# A nanobody against a Burkholderiales DUF2591 domain-containing protein

The nanobody covered a patch of helices and loops on its target, a DUF2591 domain-containing protein from Burkholderiales. The patch included a loop with acidic residues and an exposed leucine, and a helix ending in an arginine and a phenylalanine. All structures and binding effects described here were computed, not measured.

Target sequence: MKVAELEGALLDYWVARAQEIDGPFARGNYCFIRSGGADVIYSPSGDWARGGPIIEHARIQIVPQDVNHLRWSAYVDEGLKLGAVPVEQYGETPLVAAMRAYVASRFGDNVPDGGI

Starting nanobody: EVQLVESGGGLVQPGGSLRLSCAASGFTVRNGVISWVRQAPGKGLEWIGRIYILGVTNYNPSLKSLVTISRDNSKNTLYLQMNSLRAEDTATYYCAKDDPYSGSSSSGLDGFAYWGQGTTVTVSS

Backbone model:
Amino acid sequence: MKVAELEGALLDYWVARAQEIDGPFARGNYCFIRSGGADVIYSPSGDWARGGPIIEHARIQIVPQDVNHLRWSAYVDEGLKLGAVPVEQYGETPLVAAMRAYVASRFGDNVPDGGI
Amino acid sequence: EVQLVESGGGLVQPGGSLRLSCAASGFTVRNGVISWVRQAPGKGLEWIGRIYILGVTNYNPSLKSLVTISRDNSKNTLYLQMNSLRAEDTATYYCAKDDPYSGSSSSGLDGFAYWGQGTTVTVSS
């Protein structure tokens, strides 16, 4: 499955995997993680309180644009000044673009269908 | 503590091949995104390629036909295979790793928080 096509709970699942969170799972329209002995909703692609710290820690660049009806692009800078190929992703919102870029920075352009 | 130690450098004739190693400690190579970078004498740093967590690789287009990155998870070691070596490939070769957990305090060079000491490859007749 292409990272560019990840959205909703599945995108959030792979963000959890990129964060090395143990045991994320999707149920219905939501991704859950274990926190404080309870399963809690994990929605970094839709919740700035979850996604903002990831953007800050990974120093994700987010740029407004109009490409294929996608209003935002994002990438993680890892070696760009040394000639590395940037890992650019797109989304309808800044969080979706940023979380796709974060997942791509850890796994490349594709992730396994149905999880690992 | 994350540490990266390169080895396998040395003198090689033009047209030859060489495999460099990057022994990792303080983390599991399967869980890291790790790059090879080189610096020719008197030149800047040049990114060679990277390996992602699931084993997919991505290369500098100018070097793609000459290099292959692989890893052996049982030895916690990353490799750089180089073929058809030329005098211009003479350089110090480094492996480098990001730090996905320390973005605001990550002062690592060009997005890499951890660097090895390097191993020197000399391509000469």
């Amino acid at each position: 499955m292409k990272v560019a096509e990840l959205e909703g709970a599945l995108l959030d699942y792979w963000v959890a995997r990129a964060q090395e969170i143990d045991g994320p799972f999707a149920r219905g329209n939501y991704c859950f993680i274990r926190s404080g002995g309870a399963d809690v909703i994990y929605s970094p692609s839709g919740d700035w309180a979850r996604g903002g710290p990831i953007i800050e820690h990974a120093r994700i660049q987010i740029v407004p644009q109009d490409v294929n009806h996608l209003r935002w692009s994002a990438y993680v800078d890892e070696g760009l000044k040394l000639g590395a190929v940037p890992v650019e992703q797109y989304g309808e919102t800044p969080l979706v673009a940023a979380m796709r870029a974060y997942v791509a920075s850890r796994f490349g352009d594709n992730v396994p269908d149905g999880g690992i | 503590e994350v540490q990266l130690v390169e080895s396998g450098g040395g003198l090689v004739q033009p047209g030859g091949s060489l495999r460099l190693s990057c022994a990792a400690s303080g983390f599991t190579v399967r869980n890291g995104v790790i790059s090879w970078v080189r610096q020719a004498p008197g030149k800047g740093l040049e990114w060679i390629g990277r390996i992602y967590i699931l084993g997919v690789t991505n290369y500098n287009p100018s070097l793609k036909s000459l290099v292959t990155i692989s890893r052996d998870n049982s030895k916690n070691t990353l490799y750089l295979q180089m073929n058809s070596l030329r005098a211009e490939d003479t350089a110090t070769y480094y492996c480098a790793k990001d730090d996905p957990y320390s973005g605001s305090s990550s002062s690592g060079l060009d997005g890499f928080a951890y660097w090895g000491q390097g191993t020197t490859v000399t391509v000469s007749s």

Numbering is sequential along each chain and follows no antibody scheme. At the start, binder framework residues Val37, Leu45 and Trp47 gathered around target Leu82. CDR2 lay against target Arg106 and Phe107, while CDR3 reached target Glu20, His57, Glu78 and Gly79.

## Variant 1: L54M and D98S

With L54M and D98S in place, the target was predicted to be engaged better than by the starting design. In CDR3, Asp98 had formed a salt bridge with target Arg106 but sat close to the like charge of target Glu78. Ser98 hydrogen-bonded to that arginine instead, plausibly relieving the repulsion. In CDR2, Met54 rested on target Phe107 and Pro112, as leucine had. The swaps were not tested separately, and both were carried forward in the running best.

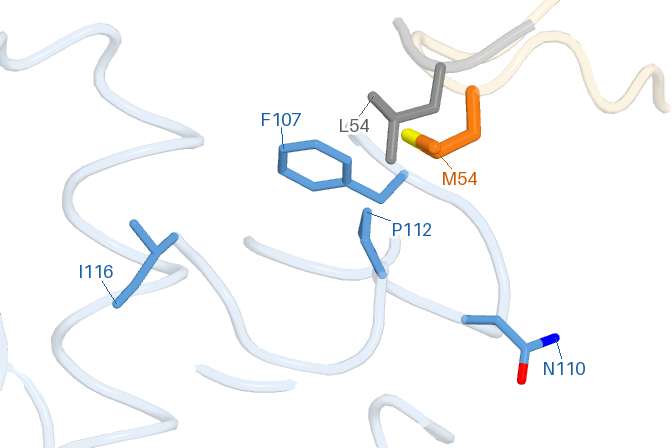
L54M beside target Phe107 and Pro112, with the old side chain gray, the new one orange and target residues blue. The close-ups each come from a single predicted structure, whose polar contacts are dashed; only those that persist from model to model count as bonds in the text.

## Variant 2: D99S and G103S

For this binder, D99S with G103S was modelled as roughly binding-neutral. In CDR3, Asp99 had lain against target His57 and made a backbone hydrogen bond to it, whereas the Ser99 backbone bonded to target Arg106. Binder Ser103 only grazed target His57. This looked like an even trade of contacts, and neither swap was kept.

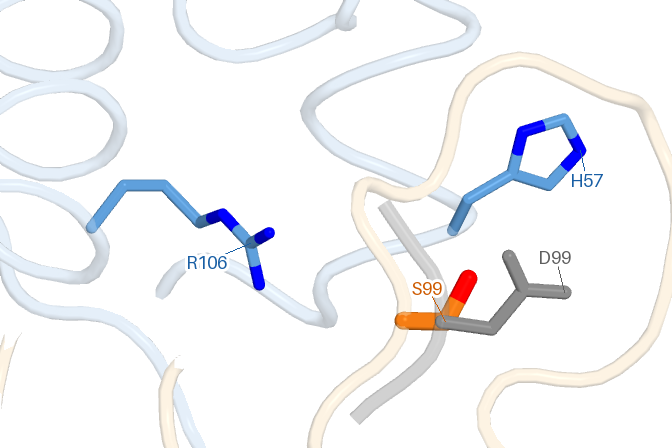
D99S with target His57 and Arg106.

## Variant 3: R30S, D99S, S104G and S107Y

R30S, D99S, S104G and S107Y together were predicted to improve binding. In CDR3, Ser107 had scarcely reached the target, but Tyr107 lay against target Arg59 and Asp77 and hydrogen-bonded to the aspartate's backbone. Binder Ser99 again bonded to target Arg106, Gly104 gave up a bond to target His57, and position 30 in CDR1 made no steady contact either way. The tyrosine's reach seemed the likeliest explanation, though it was not isolated. All four swaps entered the running best.

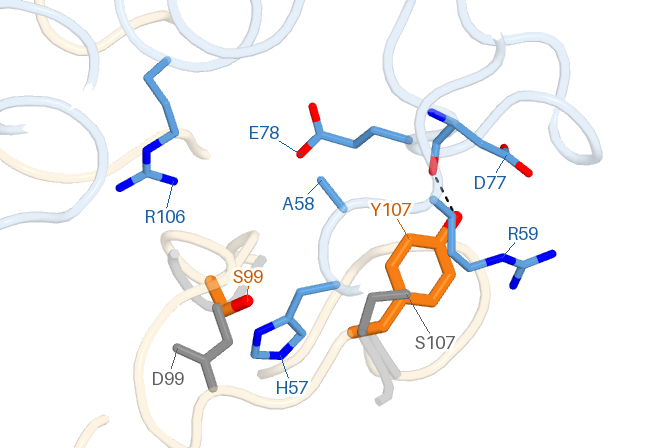
S107Y and D99S with target His57, Arg59, Asp77 and Arg106.

## Variant 4: Y101S and F112L

With Y101S and F112L in CDR3, modelled engagement was far worse than for the running best. Binder Tyr101 had nestled among target His57, Ala58, Val76 and Tyr102. Serine hydrogen-bonded in that site but no longer reached the valine. Binder Leu112 still touched target Glu78 but lost the phenylalanine's contact with target Gly79. New polar contacts apparently could not replace the aromatic rings, and the variant was dropped.

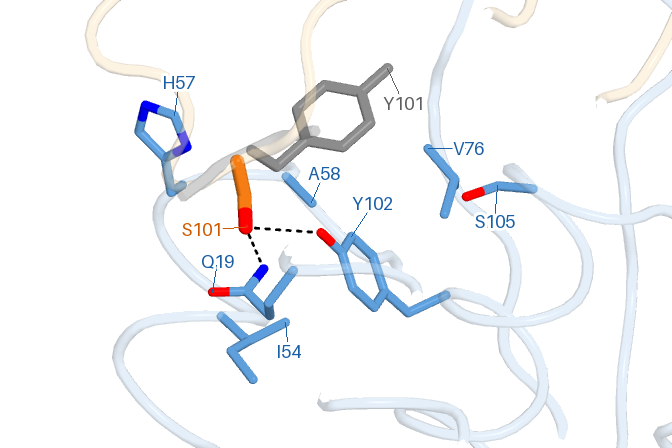
Y101S among target His57, Ala58, Val76 and Tyr102.

## Variant 5: R50G, Y101Q, Y107D and D110L

For this binder, R50G, Y101Q, Y107D and D110L were computed to hinder binding severely. In CDR2, Arg50 had formed a salt bridge with target Glu78 and bonded to the backbones of target Glu78 and Val85; glycine did neither. In CDR3, Gln101 made only a backbone bond to target His57, while Asp107 and Leu110 had no steady partners. The nanobody shifted on the target, and no single swap could be blamed. None was kept.

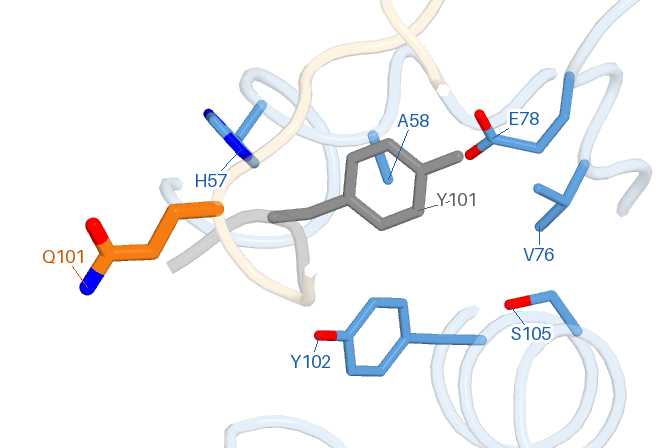
Y101Q with target His57, Ala58, Val76 and Tyr102.

## Variant 6: R50Y and Y59K

R50Y and Y59K, both in CDR2, were predicted to impair binding greatly. The variant could not be placed reliably on the target, so its contacts were unknown. Binder Tyr59 had only brushed target Val85, which made the loss of arginine's charge opposite target Glu78 the more plausible cause. The running best stood.

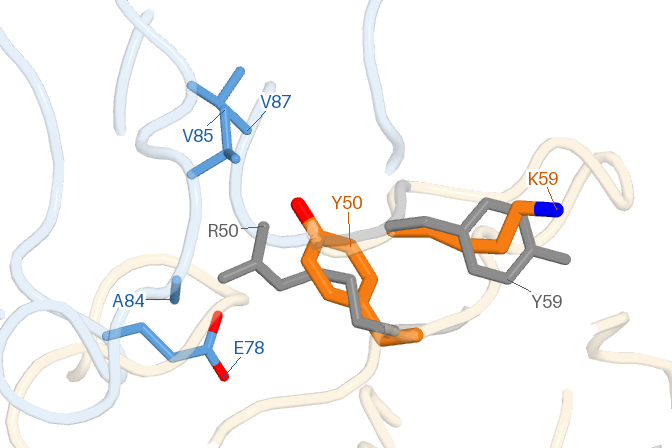
R50Y and Y59K, laid onto the earlier design's pose, near target Glu78 and Val85.

## Variant 7: R50M and S98R

With R50M and S98R in place, predicted engagement fell far below that of the running best, and no dependable complex emerged. Both original residues had bonded to target Glu78. Methionine offered length without charge, while arginine at binder position 98 may have been too bulky or too close to the positive charge of target Arg106. Both swaps were discarded.

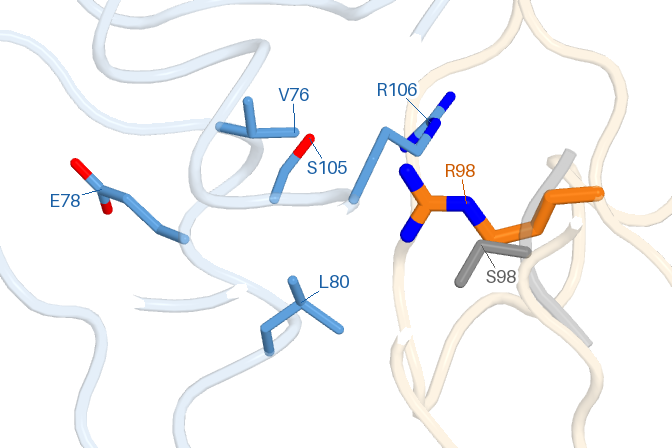
S98R with target Val76, Glu78 and Arg106.

## Variant 8: Y101S and S106H

For this binder, Y101S with S106H hindered modelled binding. Ser101 made a backbone bond to target His57 but lost the ring's packing, and binder Tyr107 stopped resting on target Asp77. Position 106 in CDR3 had no stable contact before or after, so the missing ring was the likelier cause. The running best was unchanged.

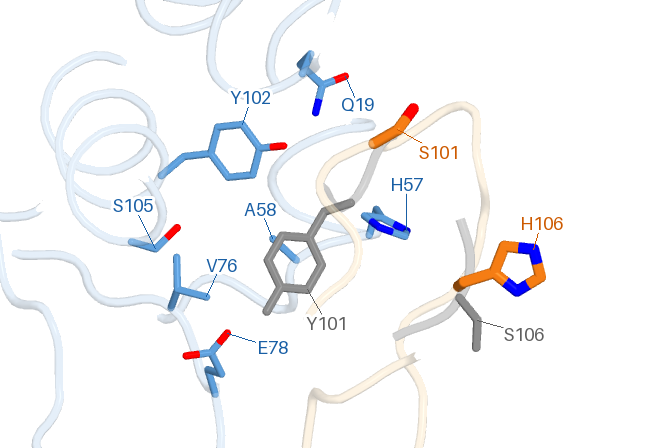
Y101S and S106H with target Gln19, His57, Val76 and Tyr102.

## Variant 9: R50E and Y107W

R50E and Y107W were computed to impair binding sharply, leaving the bound arrangement uncertain. Glutamate at binder position 50 would have faced target Glu78, presumably turning attraction into repulsion. Tryptophan lacked the hydroxyl that binder Tyr107 probably used to bond to target Asp77. Neither swap was retained.

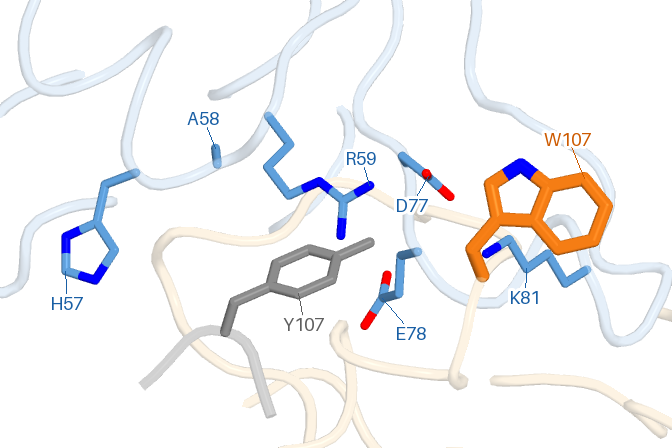
Y107W, laid onto the earlier design's pose, near target Arg59 and Asp77.

## Variant 10: M54I and D110G

With M54I and D110G in place, the target was predicted to be engaged far worse than by the running best. Binder Met54 had by now been touching target Trp14, Phe107 and Pro112, but the shorter, branched isoleucine reached only the proline. In CDR3, Gly110 kept the backbone bond to target Gly79 but lost contact with target Leu82. Binder Tyr101 also came away from target His57 and Ala58, perhaps because glycine loosened the loop. The variant was set aside.

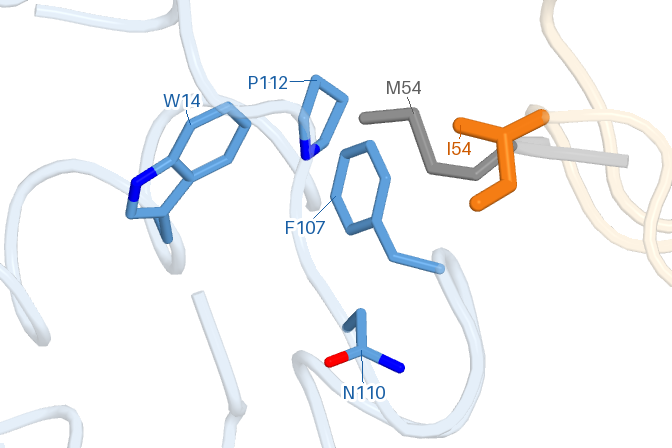
M54I with target Trp14, Phe107 and Pro112.

## Variant 11: Y52F and M54F

For this binder, Y52F with M54F was predicted to be about binding-neutral. In CDR2, Phe52 lay along target Ser105 to Gly108 as tyrosine had, and also touched target Val87. Phe54 kept methionine's partners, suggesting that this hydrophobic patch could accept a ring. Binder Arg50 lost its bond to the backbone of target Glu78. The running best stayed as it was.

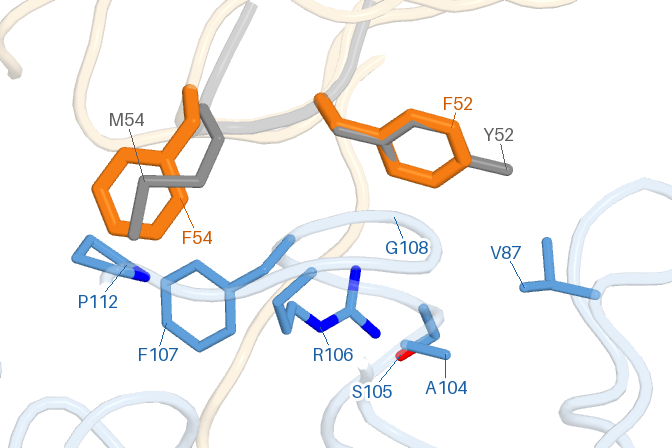
Y52F and M54F with target Val87, Arg106, Phe107 and Pro112.

## Variant 12: S99F, Y101R, S102A and G111N

S99F, Y101R, S102A and G111N, all in CDR3, were expected to impair binding heavily. No trustworthy placement was found, so new contacts could not explain the result. Arg101 would have brought a charge into the tyrosine's partly hydrophobic site, and Ala102 lacked the hydroxyl that had bonded to target Gln19. Added bulk at binder positions 99 and 111 may also have distorted the loop. Nothing was carried forward.

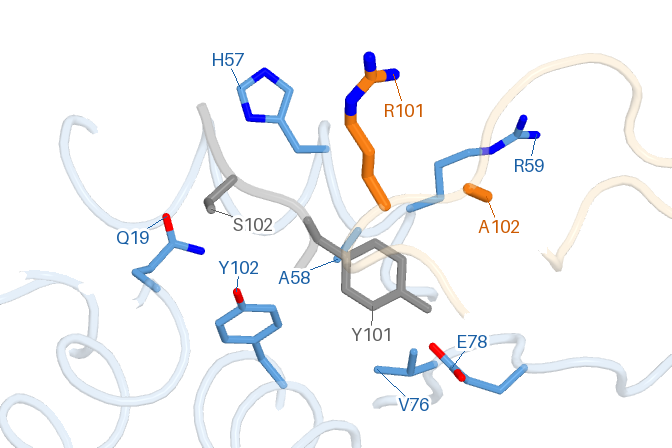
Y101R and S102A with target Gln19, His57, Val76 and Tyr102.

## Variant 13: S99P and D110T

With S99P and D110T in CDR3, computed engagement was worse than for the running best. Local contacts did not explain this: Pro99 still bonded to target Arg106, and Thr110 still met target Gly79 and Leu82. However, binder Tyr107 lost its hold on target Asp77, which suggested a change in the intervening loop. The swaps were dropped.

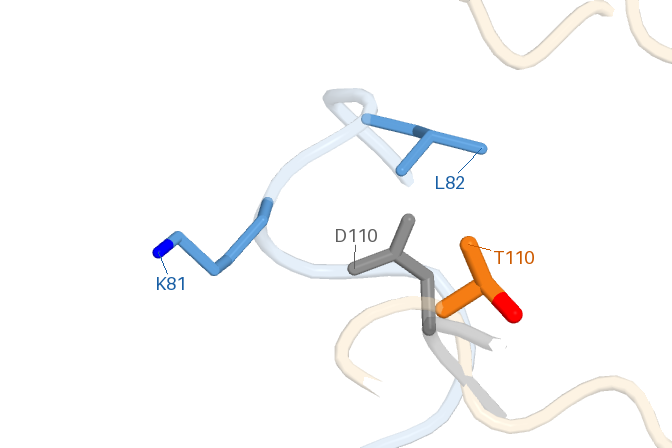
D110T beside target Lys81 and Leu82.

## Variant 14: Y52F and G103S

For this binder, Y52F with G103S was predicted to help binding. Phe52 again added contact with target Val87, a nonpolar neighbor that may suit a ring without a hydroxyl. Binder Ser103 only skimmed target His57, as glycine had, and Arg50 again lost its bond to the backbone of target Glu78. Each swap had appeared earlier in a neutral variant, so neither could take sole credit. Both joined the running best.

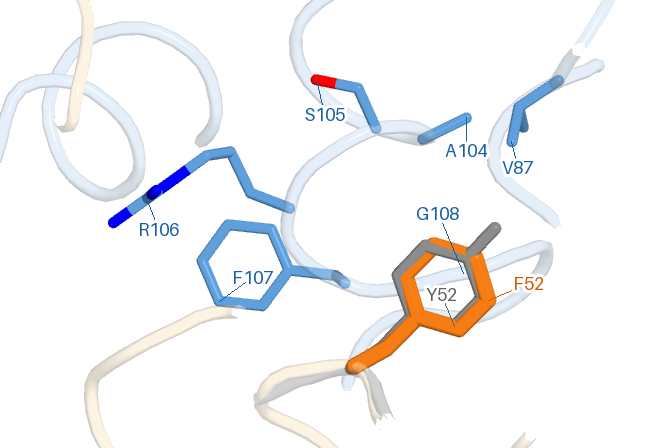
Y52F with target Val87, Ser105, Arg106 and Phe107.

## Variant 15: Y101M and Y107L

Y101M and Y107L were modelled as impairing binding. Binder Met101 moved toward target Pro53 and Ile54, keeping target His57 but losing the tyrosine's other packing and its bonds to target Gln19 and Glu78. Binder Leu107 touched target His57 in place of Arg59 and Asp77. Hydrophobic bulk alone seemed a poor substitute for rings that also made hydrogen bonds. The running best was retained.

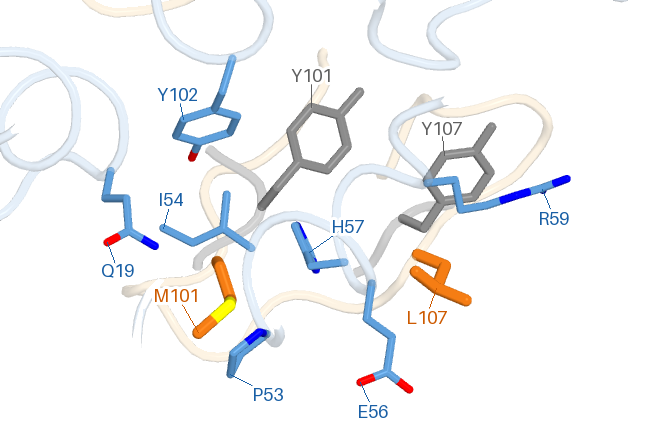
Y101M and Y107L with target Pro53, Ile54, His57 and Arg59.

## Variant 16: F52H and I53V

With F52H and I53V in CDR2, the target was predicted to be engaged far worse than by the running best, and the variant had no reliable bound position. Binder Phe52 and Ile53 had both pressed against target Arg106 and Phe107, with a backbone bond joining the isoleucine to the arginine. A more polar ring and a shorter side chain plausibly covered this surface less well. Neither swap was kept.

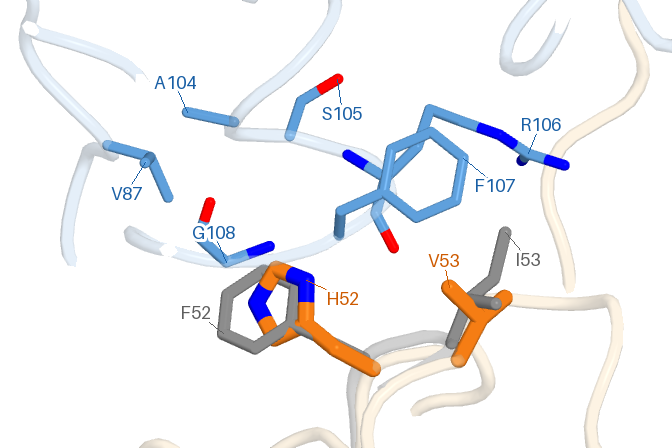
F52H and I53V, laid onto the earlier design's pose, near target Val87, Arg106 and Phe107.

## The best design and what the predictions favored

Variant 14 was the overall best and was predicted to bind far better than the start. It carried R30S, Y52F, L54M, D98S, D99S, G103S, S104G and S107Y.

Final sequence: EVQLVESGGGLVQPGGSLRLSCAASGFTVSNGVISWVRQAPGKGLEWIGRIFIMGVTNYNPSLKSLVTISRDNSKNTLYLQMNSLRAEDTATYYCAKSSPYSSGSSYGLDGFAYWGQGTTVTVSS

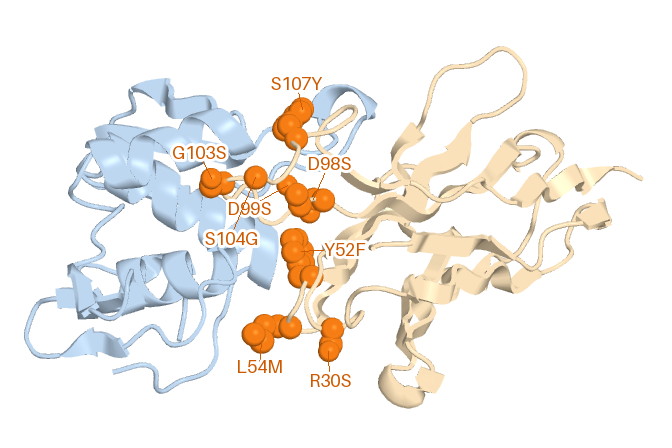
The whole final complex, with the target pale blue, the binder pale orange and side chains that differ from the start as orange spheres.

Because swaps always came in groups, preferences at single positions remained inferences. Opposite target Glu78, the predictions favored arginine at binder position 50 and a small, neutral hydrogen-bonding residue at 98. They favored tyrosine at binder position 101, among target His57, Ala58, Val76 and Tyr102, and at binder position 107, against target Arg59 and Asp77. Over target Arg106 and Phe107, they favored a hydrophobic CDR2, with Phe52, Ile53 and methionine or phenylalanine at 54. Binder Asp110 and Phe112 held the target loop around Gly79, while framework Val37, Leu45 and Trp47, never varied, surrounded target Leu82.

The predictions disfavored variants that replaced binder Arg50 or Asp110, removed the rings at binder positions 101, 107 or 112, or made binder positions 52 and 53 smaller and more polar. Overall, they favored a positive charge facing the target's acidic loop, hydroxyl-bearing rings beside it and nonpolar cover over the helix end.